The starting design is an antibody Fv modelled against an RNA-binding protein from Methanomethylovorans. Nothing here has been measured: every structure and every effect on binding is a computed prediction.

Target sequence: MMEKFIADEMLGRTVSIYCGGIATFKGTVRKCEDGFVQLEITQGRYTSIAINKIITITALTGMAKNC

Starting design: VH: EVQLQQSGAELVKPGASVKLSCTASGFTITSYAMHWVKQRPEQGLEWIGRINLALGLIKYDPKFQGKATITADTSSNSAYLQLSSLTSEDTAVYYCSRDNNGGALDYWGQGTLVTVSA VL: DIQMTQSPSSLSASLGGKVTITCKASQDIYTNLAWYQHKPGKGPRLLIYYANRLQPGIPSRFSGSGSGRDYSFSISNLEPEDIATYYCLQDLRSWTFGGGTKLEIK

The predicted pose of the binder on its target:
Amino acid sequence: MMEKFIADEMLGRTVSIYCGGIATFKGTVRKCEDGFVQLEITQGRYTSIAINKIITITALTGMAKNC
Amino acid sequence: EVQLQQSGAELVKPGASVKLSCTASGFTITSYAMHWVKQRPEQGLEWIGRINLALGLIKYDPKFQGKATITADTSSNSAYLQLSSLTSEDTAVYYCSRDNNGGALDYWGQGTLVTVSA
Amino acid sequence: DIQMTQSPSSLSASLGGKVTITCKASQDIYTNLAWYQHKPGKGPRLLIYYANRLQPGIPSRFSGSGSGRDYSFSISNLEPEDIATYYCLQDLRSWTFGGGTKLEIK
């Protein structure tokens, strides 16, 4: 359900993702498949986050983080 | 210098198996996923599959399930493609390539010709 | 399953000219599309990624555009070394190549 929600609603959006550690992950959602969401943090720099580790995902309104 | 060096051409009999190698230099295969791509004579490119060691994922195109097995060896920094139960349909050039981590294939090997002949 | 329809399958153009190749996806791929050049006897070469980003080291006469399902790739100021087959590749869900476009220069 979370994977489908992200794929349906978040592709191309800048988000903040929290997984329970100290840091959050901020970037643009490029893909969401196979249990992972892929963020582009800065142009050409990607990170993949296991969906089952996500506590919160927040769309960032009107702001491009890490650009 | 990023380079992908593929193993040499293979001439094999129908029904046999073959294992192709792709050795990376200039990066580690634990940091970039690796892909295999097929091109039959006078045909277009077909994606076979991807191994992503960092995420613990291996994915295949459904047409290659049961035909292709992708593995990797971090100690030799190499990816492998095994093709089983060879038929004439498997006669092709096989390429390995590196994923730029966004899904585009930014570096490619020189290709390995596999010829399946009775 | 995402299908990619690439057009035309072949084309011929004059040196110094411009050509445009298109790919249409069966569904929105959110600019997850790249363009490759393939010459006989060599591995393919990445030209454009994420629909419109020029790969480092690729001449600026190569360009890409598009969104949604519809994507275009252009080569301006054609040179003899541009004789090749060109492919699009979607990577939103799995990886699917277009059928290819064989470019000849007359």
């Amino acid at each position: 359900m979370m994977e489908k929600f992200i794929a349906d609603e978040m592709l191309g959006r800048t988000v903040s993702i929290y997984c329970g550690g100290i840091a959050t992950f901020k970037g643009t959602v490029r893909k969401c498949e196979d249990g992972f969401v892929q963020l582009e943090i800065t142009q050409g720099r990607y990170t993949s986050i296991a969906i089952n580790k996500i506590i919160t995902i927040t769309a960032l309104t009107g702001m491009a983080k890490n650009c | 210098e990023v380079q992908l060096q593929q193993s040499g051409a293979e001439l094999v009999k129908p029904g046999a198996s073959v294992k192709l190698s792709c050795t990376a230099s200039g990066f580690t295969i634990t940091s970039y996923a690796m892909h295999w791509v097929k091109q039959r004579p006078e045909q277009g490119l077909e994606w076979i599959g991807r191994i992503n060691l960092a995420l613990g994922l291996i994915k295949y195109d459904p047409k290659f399930q049961g035909k292709a097995t992708i593995t990797a060896d971090t100690s030799s920094n190499s990816a492998y493609l095994q093709l089983s139960s060879l038929t004439s349909e498997d006669t092709a050039v096989y390429y390995c390539s590196r994923d730029n981590n966004g899904g585009a294939l930014d570096y490619w090997g020189q290709g390995t010709l596999v010829t399946v002949s009775a | 399953d995402i299908q990619m329809t690439q057009s035309p399958s072949s084309l011929s153009a004059s040196l110094g000219g411009k050509v445009t190749i298109t790919c249409k996806a069966s569904q929105d791929i959110y600019t997850n599309l790249a363009w490759y050049q393939h010459k006989p006897g060599k591995g393919p070469r990445l030209l454009i990624y994420y629909a419109n980003r020029l790969q480092p080291g690729i001449p600026s006469r190569f360009s890409g555009s598009g969104s949604g399902r519809d994507y275009s790739f252009s080569i301006s100021n054609l040179e003899p070394e541009d004789i090749a087959t060109y492919y699009c590749l979607q990577d939103l869900r799995s990886w699917t190549f277009g059928g290819g476009t064989k470019l000849e220069i007359k």

Residues are numbered sequentially along each chain, not by an antibody convention. The Fv sits across the target's strands and neighbouring loops. Heavy-chain Leu55 and Leu57 cover target Phe36, heavy-chain Lys59 pairs with target Glu33 and Asp34, and CDR-H3 makes backbone hydrogen bonds to target Gln38 and Lys31. The light chain meets target Leu11, Arg30, Lys31, Glu33, Glu40 and Gln43. Each variant is built on the current lead, initially this design, and compared with it.

Problem: What does the light-chain swap R53V do in CDR-L2?

Solution: It is predicted to diminish binding sharply. Arg53 lies near the like-charged target Arg30, but forms a salt bridge with target Glu40 and rests against Gln43. Valine only grazes Gln43. The long, charged side chain apparently earns more than any repulsion costs, so it stays.

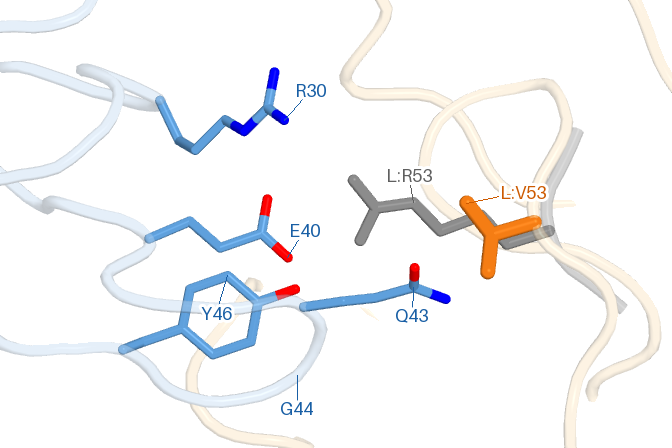
Light-chain R53V near target Arg30, Glu40 and Gln43, with the old side chain gray, the new one orange and target residues blue. Only one of the repeated predictions is pictured each time, with dashes for its possible hydrogen bonds; only those that persist from model to model count as bonds in the text.

Problem: How does heavy-chain G102R fare together with light-chain R93S?

Solution: The pair is predicted to be strongly deleterious. Gly102, in CDR-H3, hydrogen-bonds through its backbone to target Lys31, while Arg93, in CDR-L3, only brushes target Glu33. The variant has no reliable docked position, so neither new contacts nor individual blame can be assigned.

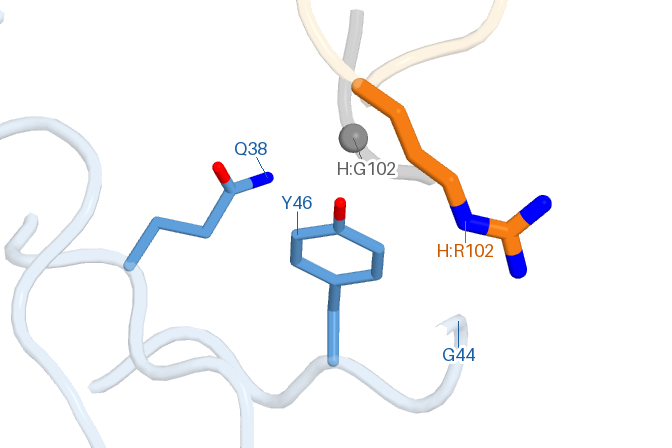
Heavy-chain G102R with target Gln38, Gly44 and Tyr46.

Problem: What follows from the light-chain swaps N32T and D91A?

Solution: The modelled interface deteriorates. In CDR-L1, Asn32 hydrogen-bonds to the backbone of target Arg30, which threonine scarcely reaches. In CDR-L3, Ala91 keeps the backbone bond to target Lys31 but lacks aspartate's salt bridge. Heavy-chain Gly102 also loses its bond to Lys31, and new salt bridges from heavy-chain Arg50 to target Glu33 and Asp34 evidently do not compensate. Either swap could be responsible.

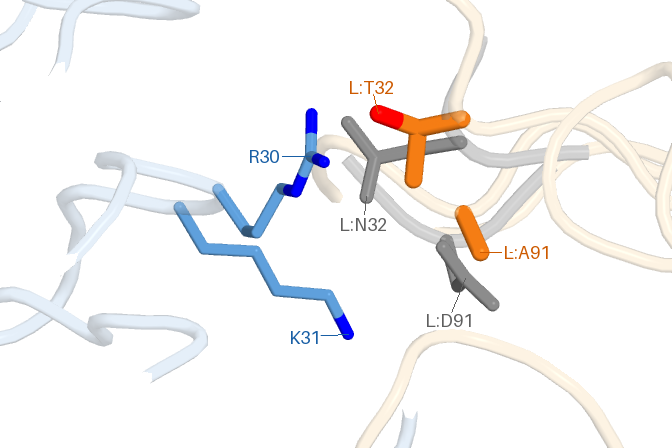
Light-chain N32T and D91A with target Arg30 and Lys31.

Problem: What is the effect of heavy-chain N100Y in CDR-H3?

Solution: The swap is predicted to impair binding. Asn100 makes glancing contact with target Tyr46, and tyrosine does no more than skim target Gly44. Heavy-chain Arg50 again gains its salt bridges, while light-chain Ser94 loses its bond to target Glu33. The ring finds no surface to cover, though these contacts do not fully explain the decline.

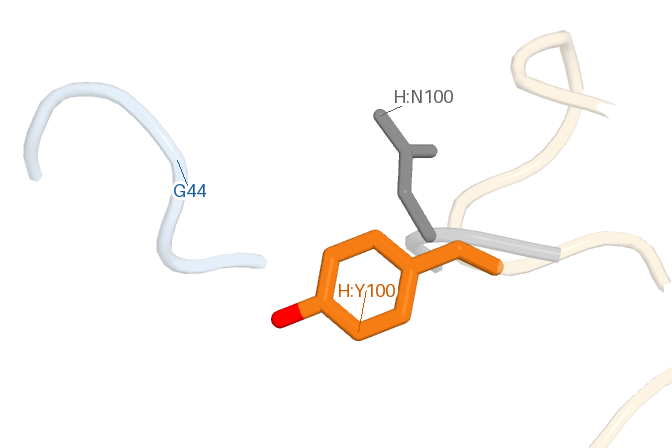
Heavy-chain N100Y with target Gly44.

Problem: What happens when heavy-chain G102F accompanies light-chain D91L?

Solution: Predicted binding is greatly diminished. Both original residues engage target Lys31, and the variant cannot be placed with confidence. Leucine cannot replace the aspartate's charge, and phenylalanine may crowd the CDR-H3 backbone, but their effects cannot be separated here.

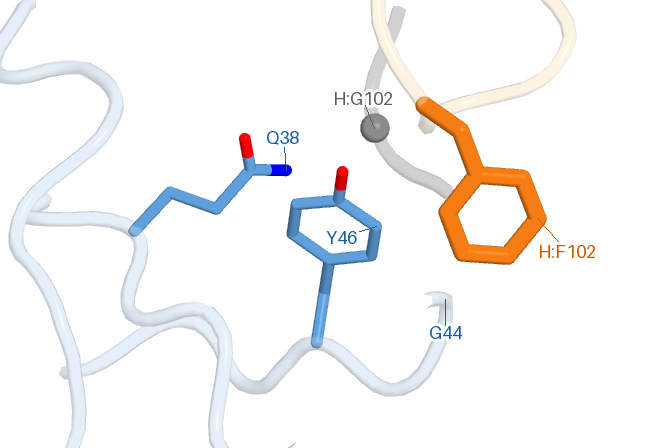
Heavy-chain G102F with target Gln38, Gly44 and Tyr46.

Problem: What does light-chain S94N change in CDR-L3?

Solution: It is predicted to be neutral. Ser94 makes a backbone hydrogen bond to target Glu33, whereas asparagine has only marginal contact there. That bond therefore seems to contribute little. With nothing gained, the current lead keeps serine.

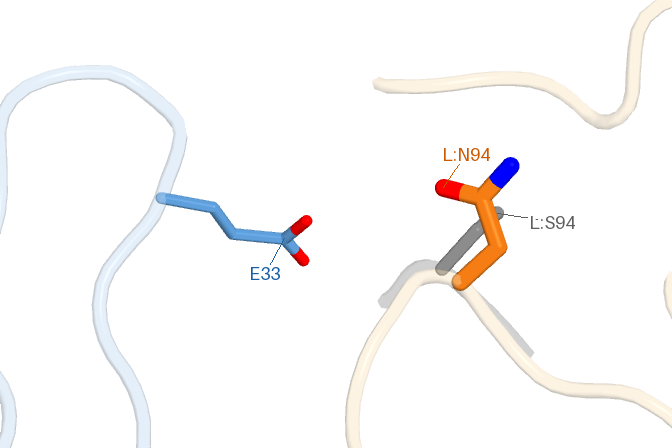
Light-chain S94N with target Glu33.

Problem: How does the design respond to heavy-chain G102T with light-chain R93N?

Solution: The modelled interface deteriorates severely. No dependable pose remains to show Gly102's bond to target Lys31 or Arg93's faint contact with target Glu33. Suspicion falls on position 102, shared by all the variants that have failed to dock, although each has carried a second swap.

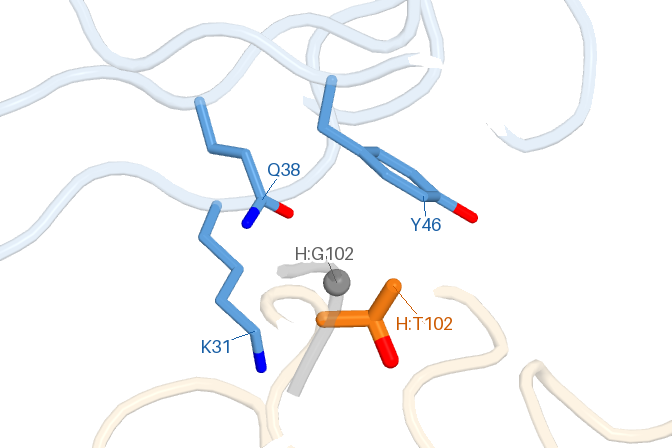
Heavy-chain G102T with target Lys31, Gln38 and Tyr46.

Problem: What does heavy-chain G102D do alone?

Solution: It is predicted to be highly deleterious, again leaving no trustworthy pose. Although aspartate could in principle pair with target Lys31, this swap is enough to upset docking. Basic, aromatic, small polar and acidic replacements have all fared alike, suggesting that the loop needs glycine's tiny size or backbone freedom to make its hydrogen bond.

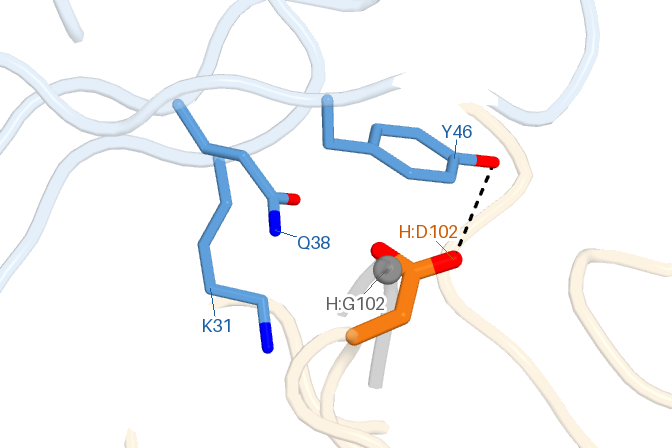
Heavy-chain G102D with target Lys31, Gln38 and Tyr46.

Problem: What comes of light-chain R53T?

Solution: This swap is predicted to impair binding greatly. Like valine, threonine gives up the salt bridge to target Glu40 and hardly meets Gln43. Heavy-chain Lys59 also loses its packing against target Asp34, and light-chain Ser94 its bond to target Glu33. A short polar group seems no substitute for arginine's reach and charge.

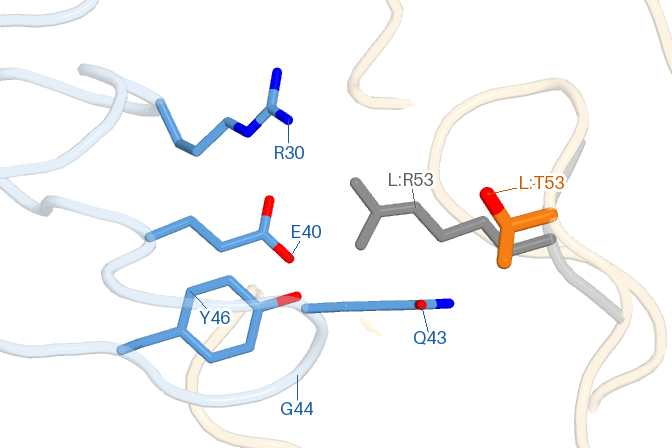
Light-chain R53T with target Arg30, Glu40 and Gln43.

Problem: What is the result of Y49F in the light-chain framework?

Solution: Predicted binding is essentially unchanged. Tyr49 lightly touches target Gln43 and Tyr46, while phenylalanine holds no consistent contact. Heavy-chain Lys59 also stops packing against target Asp34. The hydroxyl appears dispensable, but removing it brings no advantage, and the swap is not kept.

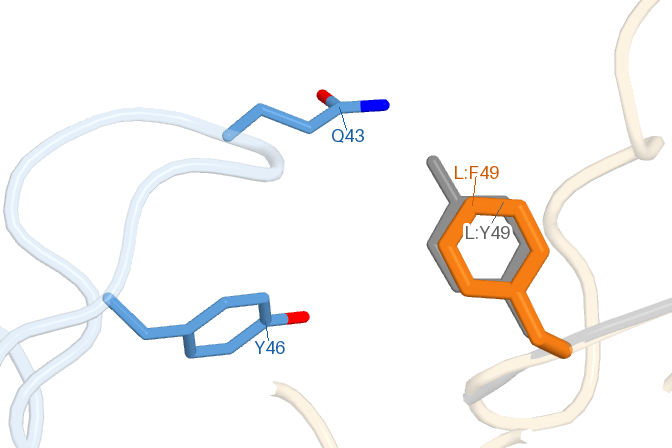
Light-chain Y49F with target Gln43 and Tyr46.

Problem: What if heavy-chain L55I, in CDR-H2, is combined with heavy-chain N100Y?

Solution: Together they are predicted to diminish binding heavily. Leu55 lies against target Phe36 and Ser48, but isoleucine keeps only Phe36. Tyr100 has no lasting target contact, where asparagine brushed Tyr46. The drop exceeds that of N100Y alone, suggesting that isoleucine, branched closer to the backbone, fits this surface less well.

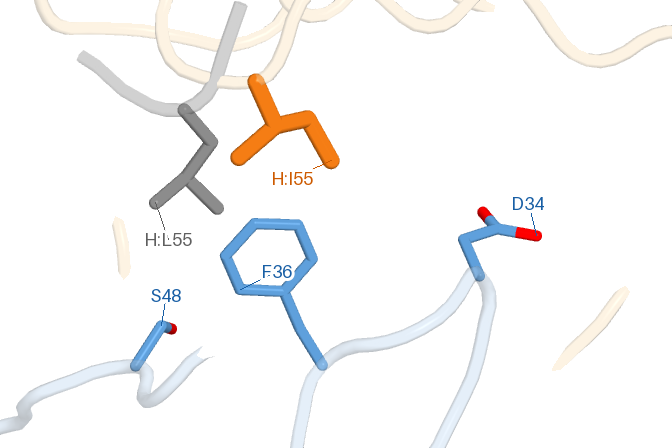
Heavy-chain L55I with target Asp34, Phe36 and Ser48.

Problem: How does light-chain Y50K play out in CDR-L2?

Solution: It is predicted to boost binding, and the variant becomes the current lead. Tyr50 hydrogen-bonds to and leans on target Arg30; lysine instead lies against target Tyr46. Light-chain Asp91 now also packs against target Lys31, and heavy-chain Arg50 pairs with target Asp34 as heavy-chain Lys59 loses its packing there. Lysine's long, flexible side chain may suit the aromatic ring and let the surrounding interface settle.

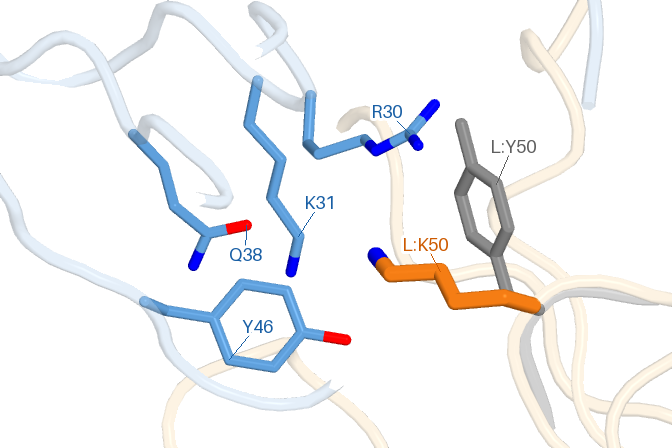
Light-chain Y50K with target Arg30, Lys31, Gln38 and Tyr46.

Problem: With Lys50 in place, what do light-chain Y30F and R53G do?

Solution: The combination is predicted to be deleterious and is dropped. In CDR-L1, Phe30 retains tyrosine's contact with target Leu11 and adds target Lys65. Gly53 loses the Glu40 salt bridge and barely reaches target Gln43. New hydrogen bonds, from light-chain Thr31 to target Arg30 and light-chain Lys50 to target Gln38, do not rescue it. Given the other swaps at position 53, losing arginine is the likelier cause.

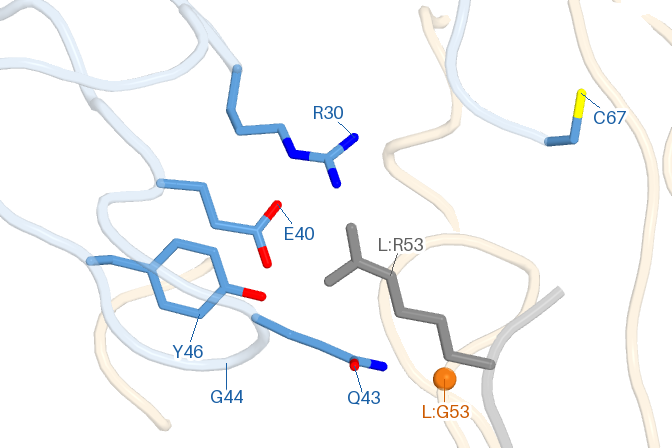
Light-chain R53G with target Arg30, Glu40 and Gln43.

Problem: What happens when light-chain Y30F is paired with light-chain Y49V?

Solution: The modelled interface improves, and both swaps pass into the current lead. Phe30 packs against target Leu11 as tyrosine did, a reasonable match of nonpolar surfaces. Val49 gives up tyrosine's slight contacts with target Gln43, Gly44 and Tyr46. These changes do not explain the gain, and since neither swap is tested alone, neither can take the credit.

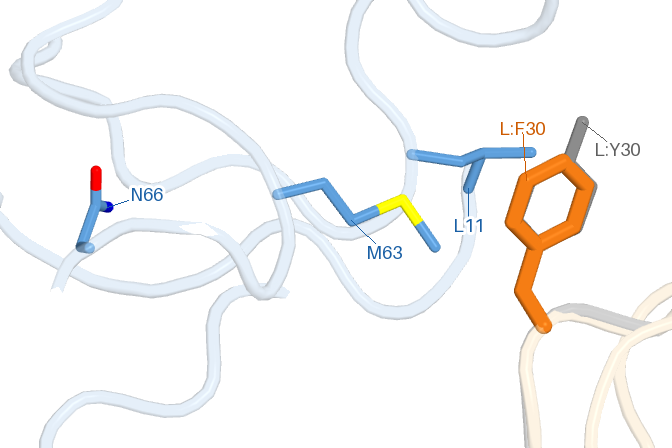
Light-chain Y30F with target Leu11, Met63 and Asn66.

Problem: What does light-chain L92Y do in CDR-L3?

Solution: It is predicted to impair binding, so leucine stays. Both side chains pack against target Leu11 and Lys31, leaving no lost contact to account for the result. The larger, stiffer ring may simply fit less comfortably.

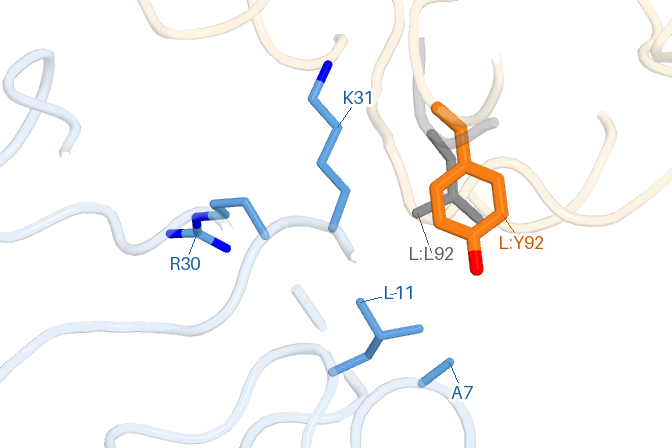
Light-chain L92Y with target Ala7, Leu11, Arg30 and Lys31.

The best design overall carries light-chain Y30F, Y49V and Y50K, with the heavy chain unchanged. Its interface is modelled with confidence, and it is predicted to bind better than the starting design.

Final design: VH: EVQLQQSGAELVKPGASVKLSCTASGFTITSYAMHWVKQRPEQGLEWIGRINLALGLIKYDPKFQGKATITADTSSNSAYLQLSSLTSEDTAVYYCSRDNNGGALDYWGQGTLVTVSA VL: DIQMTQSPSSLSASLGGKVTITCKASQDIFTNLAWYQHKPGKGPRLLIVKANRLQPGIPSRFSGSGSGRDYSFSISNLEPEDIATYYCLQDLRSWTFGGGTKLEIK

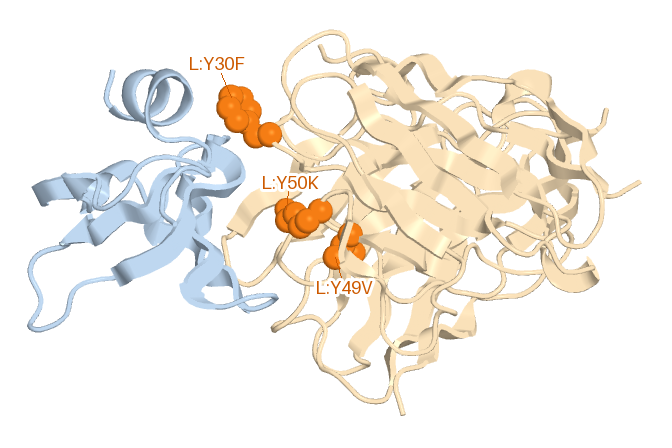
The final complex, with the target pale blue, the binder pale orange and the side chains that differ from the start as orange spheres.

For this target, the predictions most clearly favor glycine at heavy-chain 102, bonding through its backbone to target Lys31, and arginine at light-chain 53, reaching target Glu40 and Gln43. They also favor keeping light-chain Asn32 and Asp91 as polar partners for target Arg30 and Lys31, though these are never changed individually. Lysine is preferred to tyrosine at light-chain 50, against target Tyr46.

The nonpolar patches are served by leucine at heavy-chain 55, over target Phe36 and Ser48, and by light-chain Leu92 and Phe30 at target Leu11, with Phe30 favored in combination with light-chain Val49. Heavy-chain Leu57, Lys59 and Asn101 also contact the target but remain untested, while light-chain 49 and 94 tolerate conservative swaps. The predictions argue against any side chain at heavy-chain 102, short uncharged residues at light-chain 53, and tyrosine at heavy-chain 100 or light-chain 92.